Mutations in a nanobody directed at an ABM domain protein

The target is an ABM domain-containing protein from the SAR202 cluster, possibly one domain of a longer chain. The binding site spans a helical surface and the neighbouring β-strands. Every structure and binding outcome described here is a computational prediction, not a measurement.

Target sequence: MAHVLVKFSVESYAKWRPMFNANESFRAQAGCQSAQVFRDGNNPFEILVLFEWDELENARKFSTSPELKAAMEESGVKGEAQFNFLHEV

Starting nanobody: QVQLQESGGGLVQAGGSLRLSCAASGTIYSINTMGWYRQAPGKEREFVATITDDGSTNYADSVKGRFTISRDNAKNTVYLQMNSLKPEDTAVYYCAVNANIDSRTDRQRTYWGQGTQVTVSS

Predicted complex (target, then binder):
Amino acid sequence: MAHVLVKFSVESYAKWRPMFNANESFRAQAGCQSAQVFRDGNNPFEILVLFEWDELENARKFSTSPELKAAMEESGVKGEAQFNFLHEV
Amino acid sequence: QVQLQESGGGLVQAGGSLRLSCAASGTIYSINTMGWYRQAPGKEREFVATITDDGSTNYADSVKGRFTISRDNAKNTVYLQMNSLKPEDTAVYYCAVNANIDSRTDRQRTYWGQGTQVTVSS
């Protein structure tokens, strides 16, 4: 089990969240096992998601996919997302 | 723990119909996405259809117009109505349910069924 922490800004949580939920099947097909969603405690437009993936390589491939890029743009993700590919210690 | 009970698979002649069902039970706070995937021998698992909790649907191009996904939120059950079946639809069909089992967290996990065989004869 591999973990990825992703941080990004959104135009609107209410716009972003339904589209994030609707894209779950694409993540699952790619090897994603779970997602835990956080909002920054001081900035409601900052989102963090802690994902569990079957393998880090699959997560890395998904992170650069055109499908993900299109989904982030459509859902109102602003700027670039920060990806942290993690090993448990 | 979430348990998935699939039913409705079987053998059917080309042009026929089948209706798959998958009921989710156990510790469930909420369900986001329910869906169907399939895997033919020697091939990778492929997406078939999904439905979100608000009723939005998405289908693979190969099944559009022939398959219809629906869900009954009161029963935590997803259905796949498969019409105009072709031999190419022959596969093991897997139910997938993305759910949160703990109201204290915003964590969604995908649960998979055991699969049900669909065989379409020519």

Numbering is sequential along each chain rather than by an antibody scheme. Mutated residues always belong to the nanobody, and each trial is compared with the parent sequence, the best design up to that point.

Trial 1. Engineered into the parent sequence, leucine in place of Asn58 greatly loosens predicted binding. This CDR2 asparagine only grazes target Phe26, yet the variant cannot be placed reliably on the target. So marginal a contact does not explain the loss.

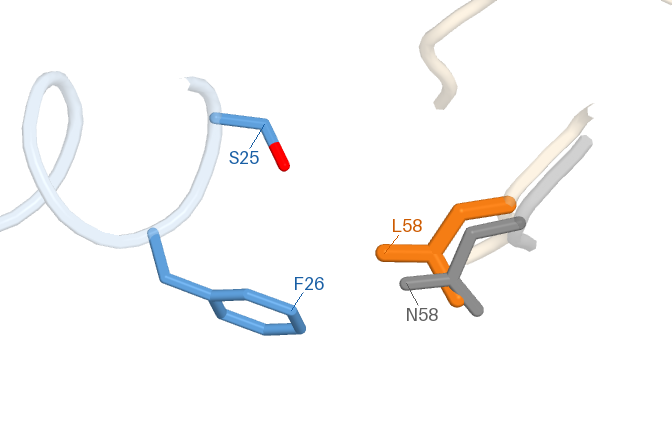
Leucine in place of Asn58 near target Ser25 and Phe26, with the old side chain gray, the new one orange and target residues blue. Dashes in these pictures mark polar contacts in a single prediction; the text goes by what most predictions agree on, which may be fewer bonds.

Trial 2. With glycine in place of Thr105 and methionine in place of Asp106, binding is likely to be far poorer. In CDR3, Thr105 merely brushes target Gln36, whereas Asp106 forms a salt bridge with target Arg17 and pairs backbone to backbone with target Val37. Methionine cannot supply that charge, and glycine may loosen the loop. No dependable complex emerges.

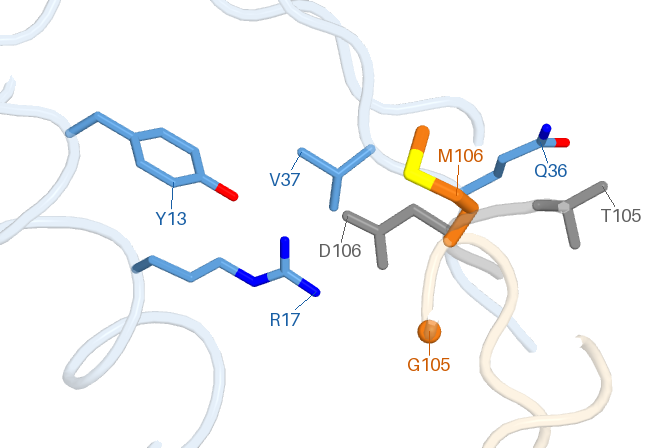
Glycine in place of Thr105 and methionine in place of Asp106, with target Arg17, Gln36 and Val37.

Trial 3. Following introduction of aspartate in place of Asn32 and tyrosine in place of Gln108, the target is expected to be bound far worse. Asn32, in CDR1, lies against target Asn21 and hydrogen-bonds to its backbone, while Gln108, in CDR3, pairs with the backbone of target Ala35. Aspartate lacks the amide hydrogen-bond donor of asparagine, which may contribute to the variant's uncertain placement.

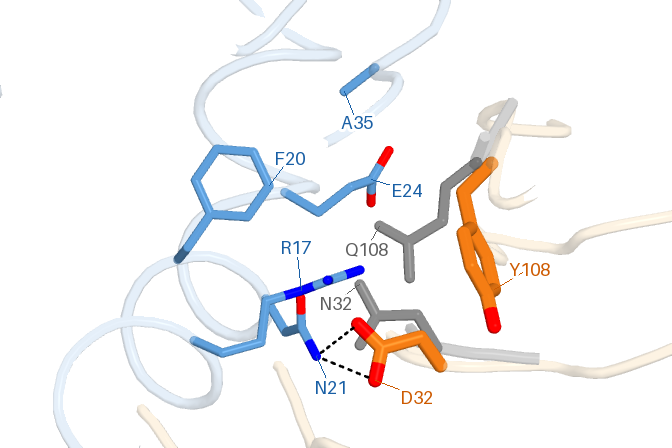
Aspartate in place of Asn32 and tyrosine in place of Gln108, with target Asn21, Glu24 and Ala35.

Trial 4. As a result of leucine in place of Asn32 and valine in place of Thr50, predicted affinity decreases sharply. Leucine's side chain cannot hydrogen-bond to target Asn21, and valine removes the hydroxyl from a CDR2 residue resting on target Ser25. Either could account for the unresolved binding mode.

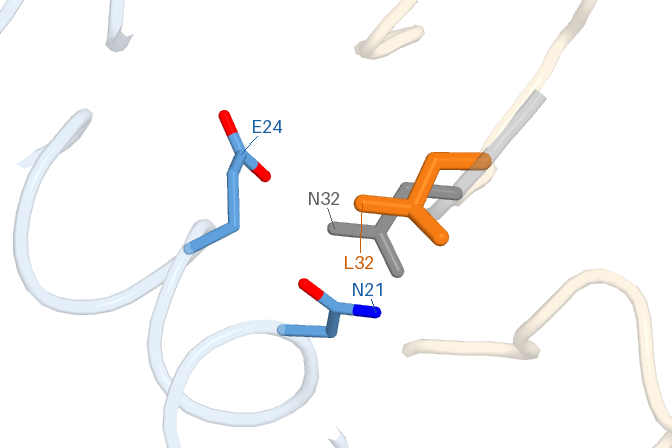
Leucine in place of Asn32, with target Asn21 and Glu24.

Trial 5. Engineered into the parent sequence, serine in place of Asp53 and arginine in place of Asn100 tighten predicted binding. Neither position, in CDR2 and CDR3 respectively, contacts the target consistently before or after, and framework Tyr37 loses its hydrogen bond to the backbone of target Ser25. The contacts therefore do not explain the gain, although a more positive nanobody might suit a site containing target Glu24 and Glu52. Both mutations are carried forward.

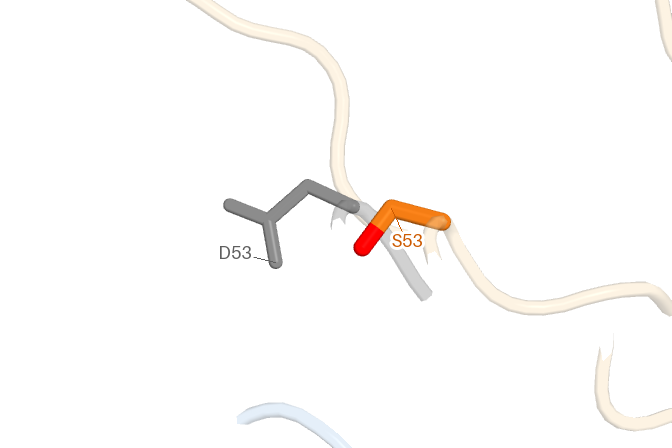
Serine in place of Asp53, with no target residue close enough to be drawn.

Trial 6. With tryptophan in place of Asn32 and threonine in place of Gln108, binding is likely to be much poorer. Both original residues hydrogen-bond to target Asn21 in the current parent. The bulky indole may crowd that spot, and threonine may be too short to reach it. The model settles on no clear orientation.

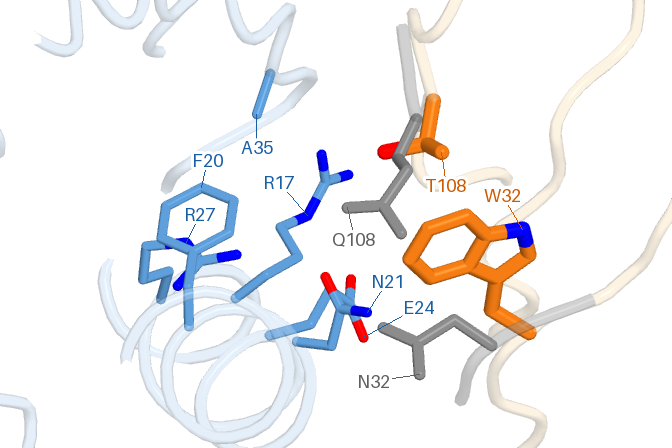
Tryptophan in place of Asn32 and threonine in place of Gln108, with target Asn21, Glu24 and Ala35.

Trial 7. Following introduction of methionine in place of Asn32 and aspartate in place of Thr33, the target is predicted to be bound far worse. Thr33, also in CDR1, hydrogen-bonds to target Glu24, which aspartate would tend to repel. Methionine meanwhile gives up the amide facing target Asn21. The resulting complex is ill defined.

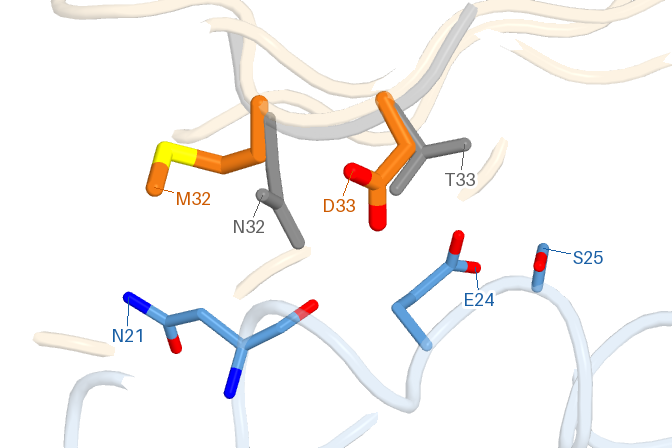
Methionine in place of Asn32 and aspartate in place of Thr33, overlaid on the parent's pose beside target Asn21, Glu24 and Ser25.

Trial 8. As a result of leucine in place of Asp106 and isoleucine in place of Thr110, computed affinity falls steeply, with no trustworthy pose. Thr110, in CDR3, hydrogen-bonds to target Glu24 and pairs with the backbone of target Gln33. The hydrocarbon replacements plausibly deprive both Glu24 and Arg17 of the target of polar partners.

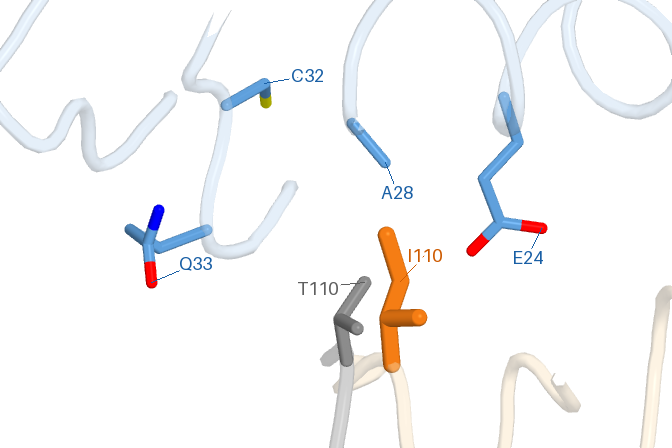
Isoleucine in place of Thr110, with target Glu24, Ala28 and Gln33.

Trial 9. Engineered into the parent sequence, serine in place of Asp106 and asparagine in place of Arg109 markedly loosen predicted binding. Arg109, in CDR3, lies against target Ser34 and forms a salt bridge with target Glu52. The variant cannot be positioned with confidence, suggesting that neutral polar groups do not replace the charges facing target Arg17 and Glu52.

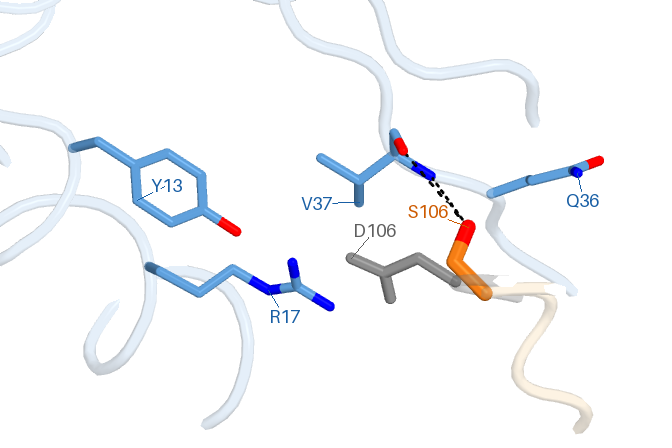
Serine in place of Asp106, with target Tyr13, Arg17 and Val37.

Trial 10. With aspartate in place of Asn32 and alanine in place of Thr33, binding is likely to be far poorer. CDR1 loses the amide that bonds to target Asn21 and the hydroxyl that bonds to target Glu24, and gains a negative charge near the latter. Any of these could underlie the uncertain pose.

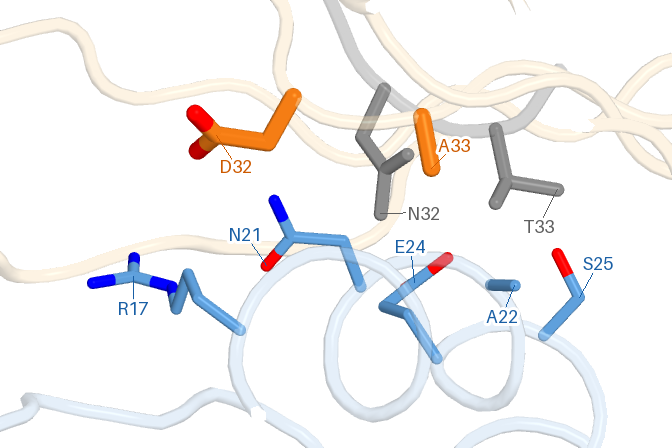
Aspartate in place of Asn32 and alanine in place of Thr33, with target Asn21, Glu24 and Ser25.

Trial 11. Following introduction of isoleucine in place of both Asp106 and Arg107, the target is expected to be bound much worse. Arg107, in CDR3, rests on target Gln36 and hydrogen-bonds to it. Isoleucine side chains can make neither that bond nor the salt bridge to target Arg17, which may be why no convincing complex forms.

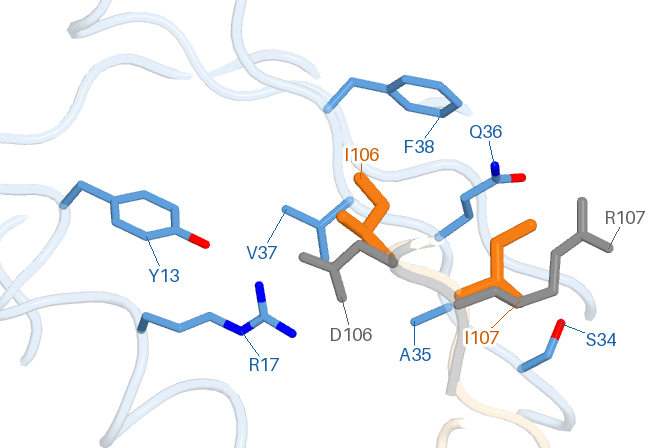
Isoleucine in place of Asp106 and Arg107, overlaid on the parent's pose beside target Arg17, Gln36 and Val37.

Trial 12. As a result of glycine in place of Asn32 and phenylalanine in place of Asp106, predicted affinity decreases greatly. Glycine offers target Asn21 no side chain, and phenylalanine presents an uncharged ring to target Arg17. Placement is unreliable, and the two effects cannot be separated.

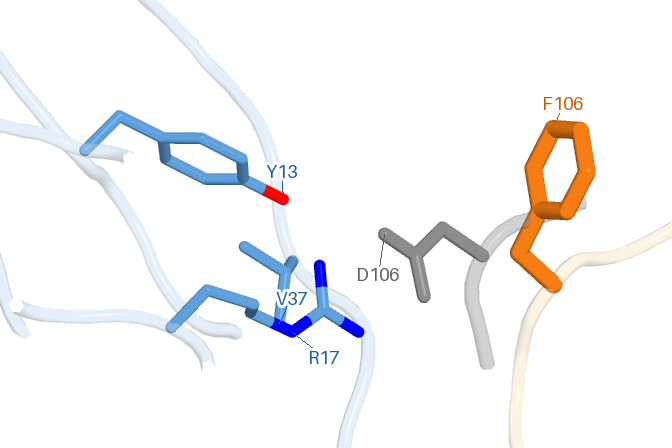
Phenylalanine in place of Asp106, with target Tyr13, Arg17 and Val37.

Trial 13. Engineered into the parent sequence, leucine in place of Asn58 and serine in place of Asp102 tighten predicted binding. Where Asn58 has no lasting contact, leucine makes a hydrophobic one with target Phe26. Position 102, in CDR3, stays clear of the target but sheds a negative charge. The same leucine is strongly unfavorable in trial 1, so either its effect depends on the surrounding sequence or Ser102 supplies the gain. Both mutations are retained.

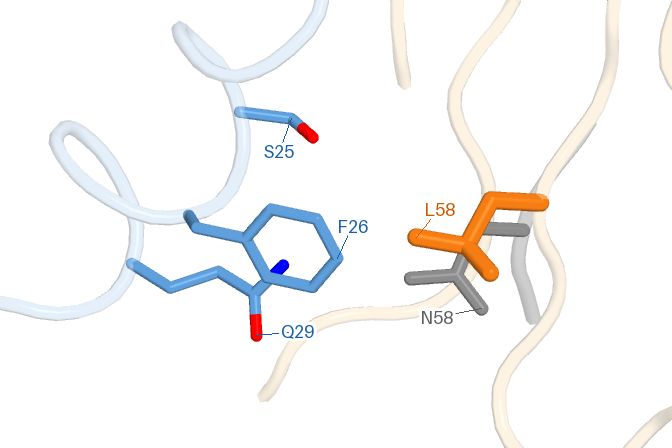
Leucine in place of Asn58, with target Ser25, Phe26 and Gln29.

Trial 14. If tyrosine is put in place of Gln108, binding is likely to be better. The backbone pairing with target Ala35 survives, the hydrogen bond to target Asn21 disappears, and nanobody Thr52 gains contact with target Ala22. Tyrosine adds no clear contact itself, so the benefit may come from a subtle reseating of the nanobody. This casts suspicion on Asp32 in trial 3, although the parent there differs. Tyr108 is carried forward.

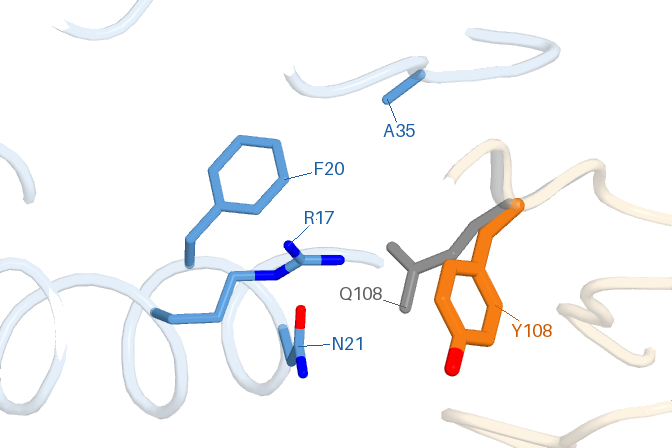
Tyrosine in place of Gln108, with target Arg17, Phe20, Asn21 and Ala35.

Trial 15. Following introduction of glycine in place of Asp106 and isoleucine in place of Arg109, the target is predicted to be bound far worse. As in trial 9, the partners of target Arg17 and Glu52 are removed together, probably explaining why the binding mode again becomes indeterminate.

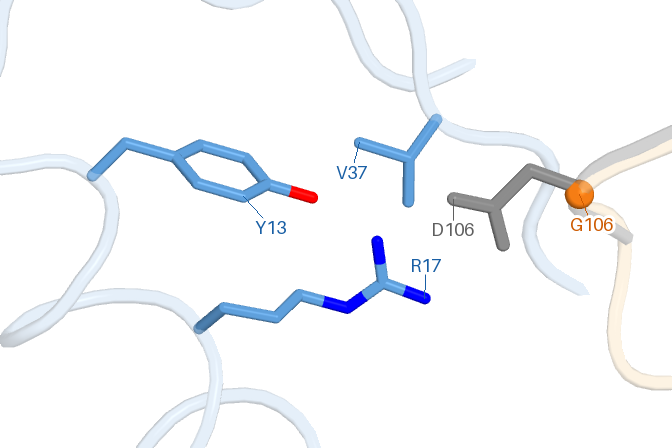
Glycine in place of Asp106, overlaid on the parent's pose beside target Tyr13, Arg17 and Val37.

Trial 16. As a result of isoleucine in place of Thr50 and serine in place of Asp106, computed affinity decreases sharply. Isoleucine still rests on target Ser25, but Ser106 only skims target Ala35, Gln36 and Val37, losing both the salt bridge and the backbone pairing. Nanobody Thr105 also leaves target Gln36. New contacts from nanobody Phe47 to target Ser25, and from Arg107 to target Ser34 and Glu52, do not compensate. Position 106 is the likelier cause, though it is not isolated.

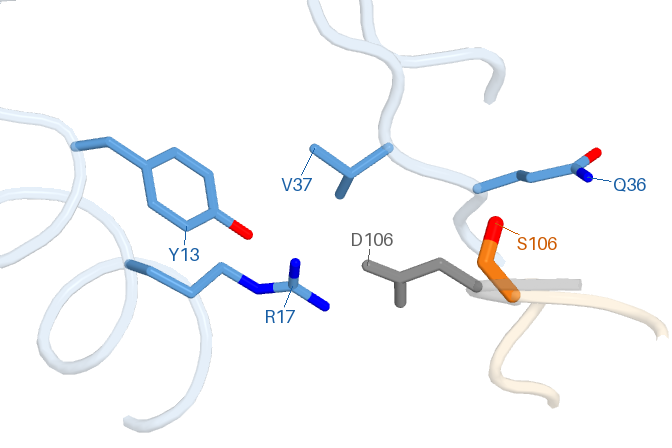
Serine in place of Asp106, with target Arg17, Gln36 and Val37.

Trial 17. Engineered into the parent sequence, arginine in place of Thr33 loosens predicted binding. The hydrogen bond to target Glu24 becomes a salt bridge, and arginine also touches target Ser25. However, nanobody Phe47 and Thr52 lose their contacts with target Gln29 and Ala22, respectively. The long side chain may disturb the fit along the helix more than its charge helps.

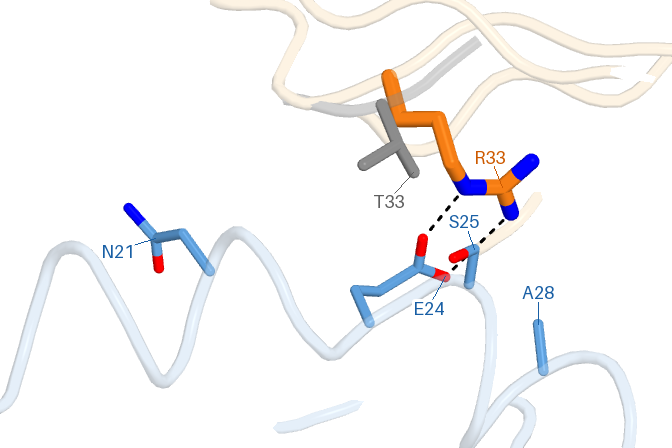
Arginine in place of Thr33, with target Asn21, Glu24, Ser25 and Ala28.

The best design is that of trial 14, carrying Ser53, Leu58, Arg100, Ser102 and Tyr108. It is predicted to bind far better than the starting nanobody, with a confidently modelled interface.

Final nanobody: QVQLQESGGGLVQAGGSLRLSCAASGTIYSINTMGWYRQAPGKEREFVATITSDGSTLYADSVKGRFTISRDNAKNTVYLQMNSLKPEDTAVYYCAVNARISSRTDRYRTYWGQGTQVTVSS

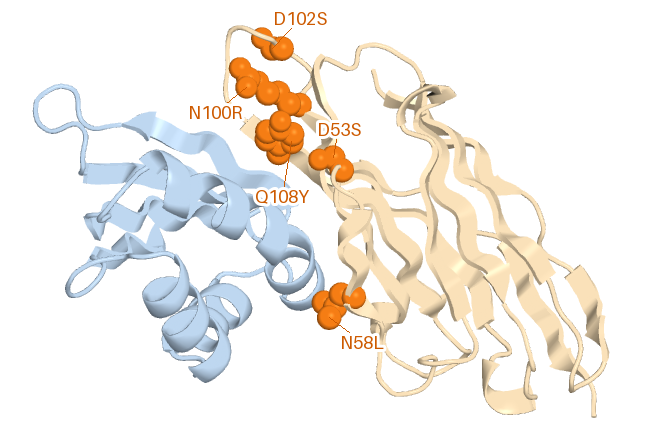
The final complex, with the target pale blue, the nanobody pale orange and side chains that differ from the start as orange spheres.

The predictions favor a CDR3 that runs along the target strand, with nanobody residues 106, 108 and 110 pairing with the backbones of target Val37, Ala35 and Gln33. Aspartate at 106 and arginine at 109 complement target Arg17 and Glu52, Arg107 hydrogen-bonds to target Gln36, and tyrosine is preferred to glutamine at 108. On the helical surface, they favor compact polar side chains: Asn32 for target Asn21, and Thr33, Asn98 and Thr110 around target Glu24. Nanobody Tyr37, Phe47, Thr50 and Thr52 cover target Gln29, Ser25 and Ala22.

The models argue against replacing Asn32 or Asp106, although each is only ever changed alongside another residue. They also disfavor stripping polar groups from the CDR3 contacts and placing a long side chain at 33, even one of complementary charge. Apart from Tyr108, the predicted gains come from paired mutations at or beyond the edge of the interface, each pair making the nanobody less negative.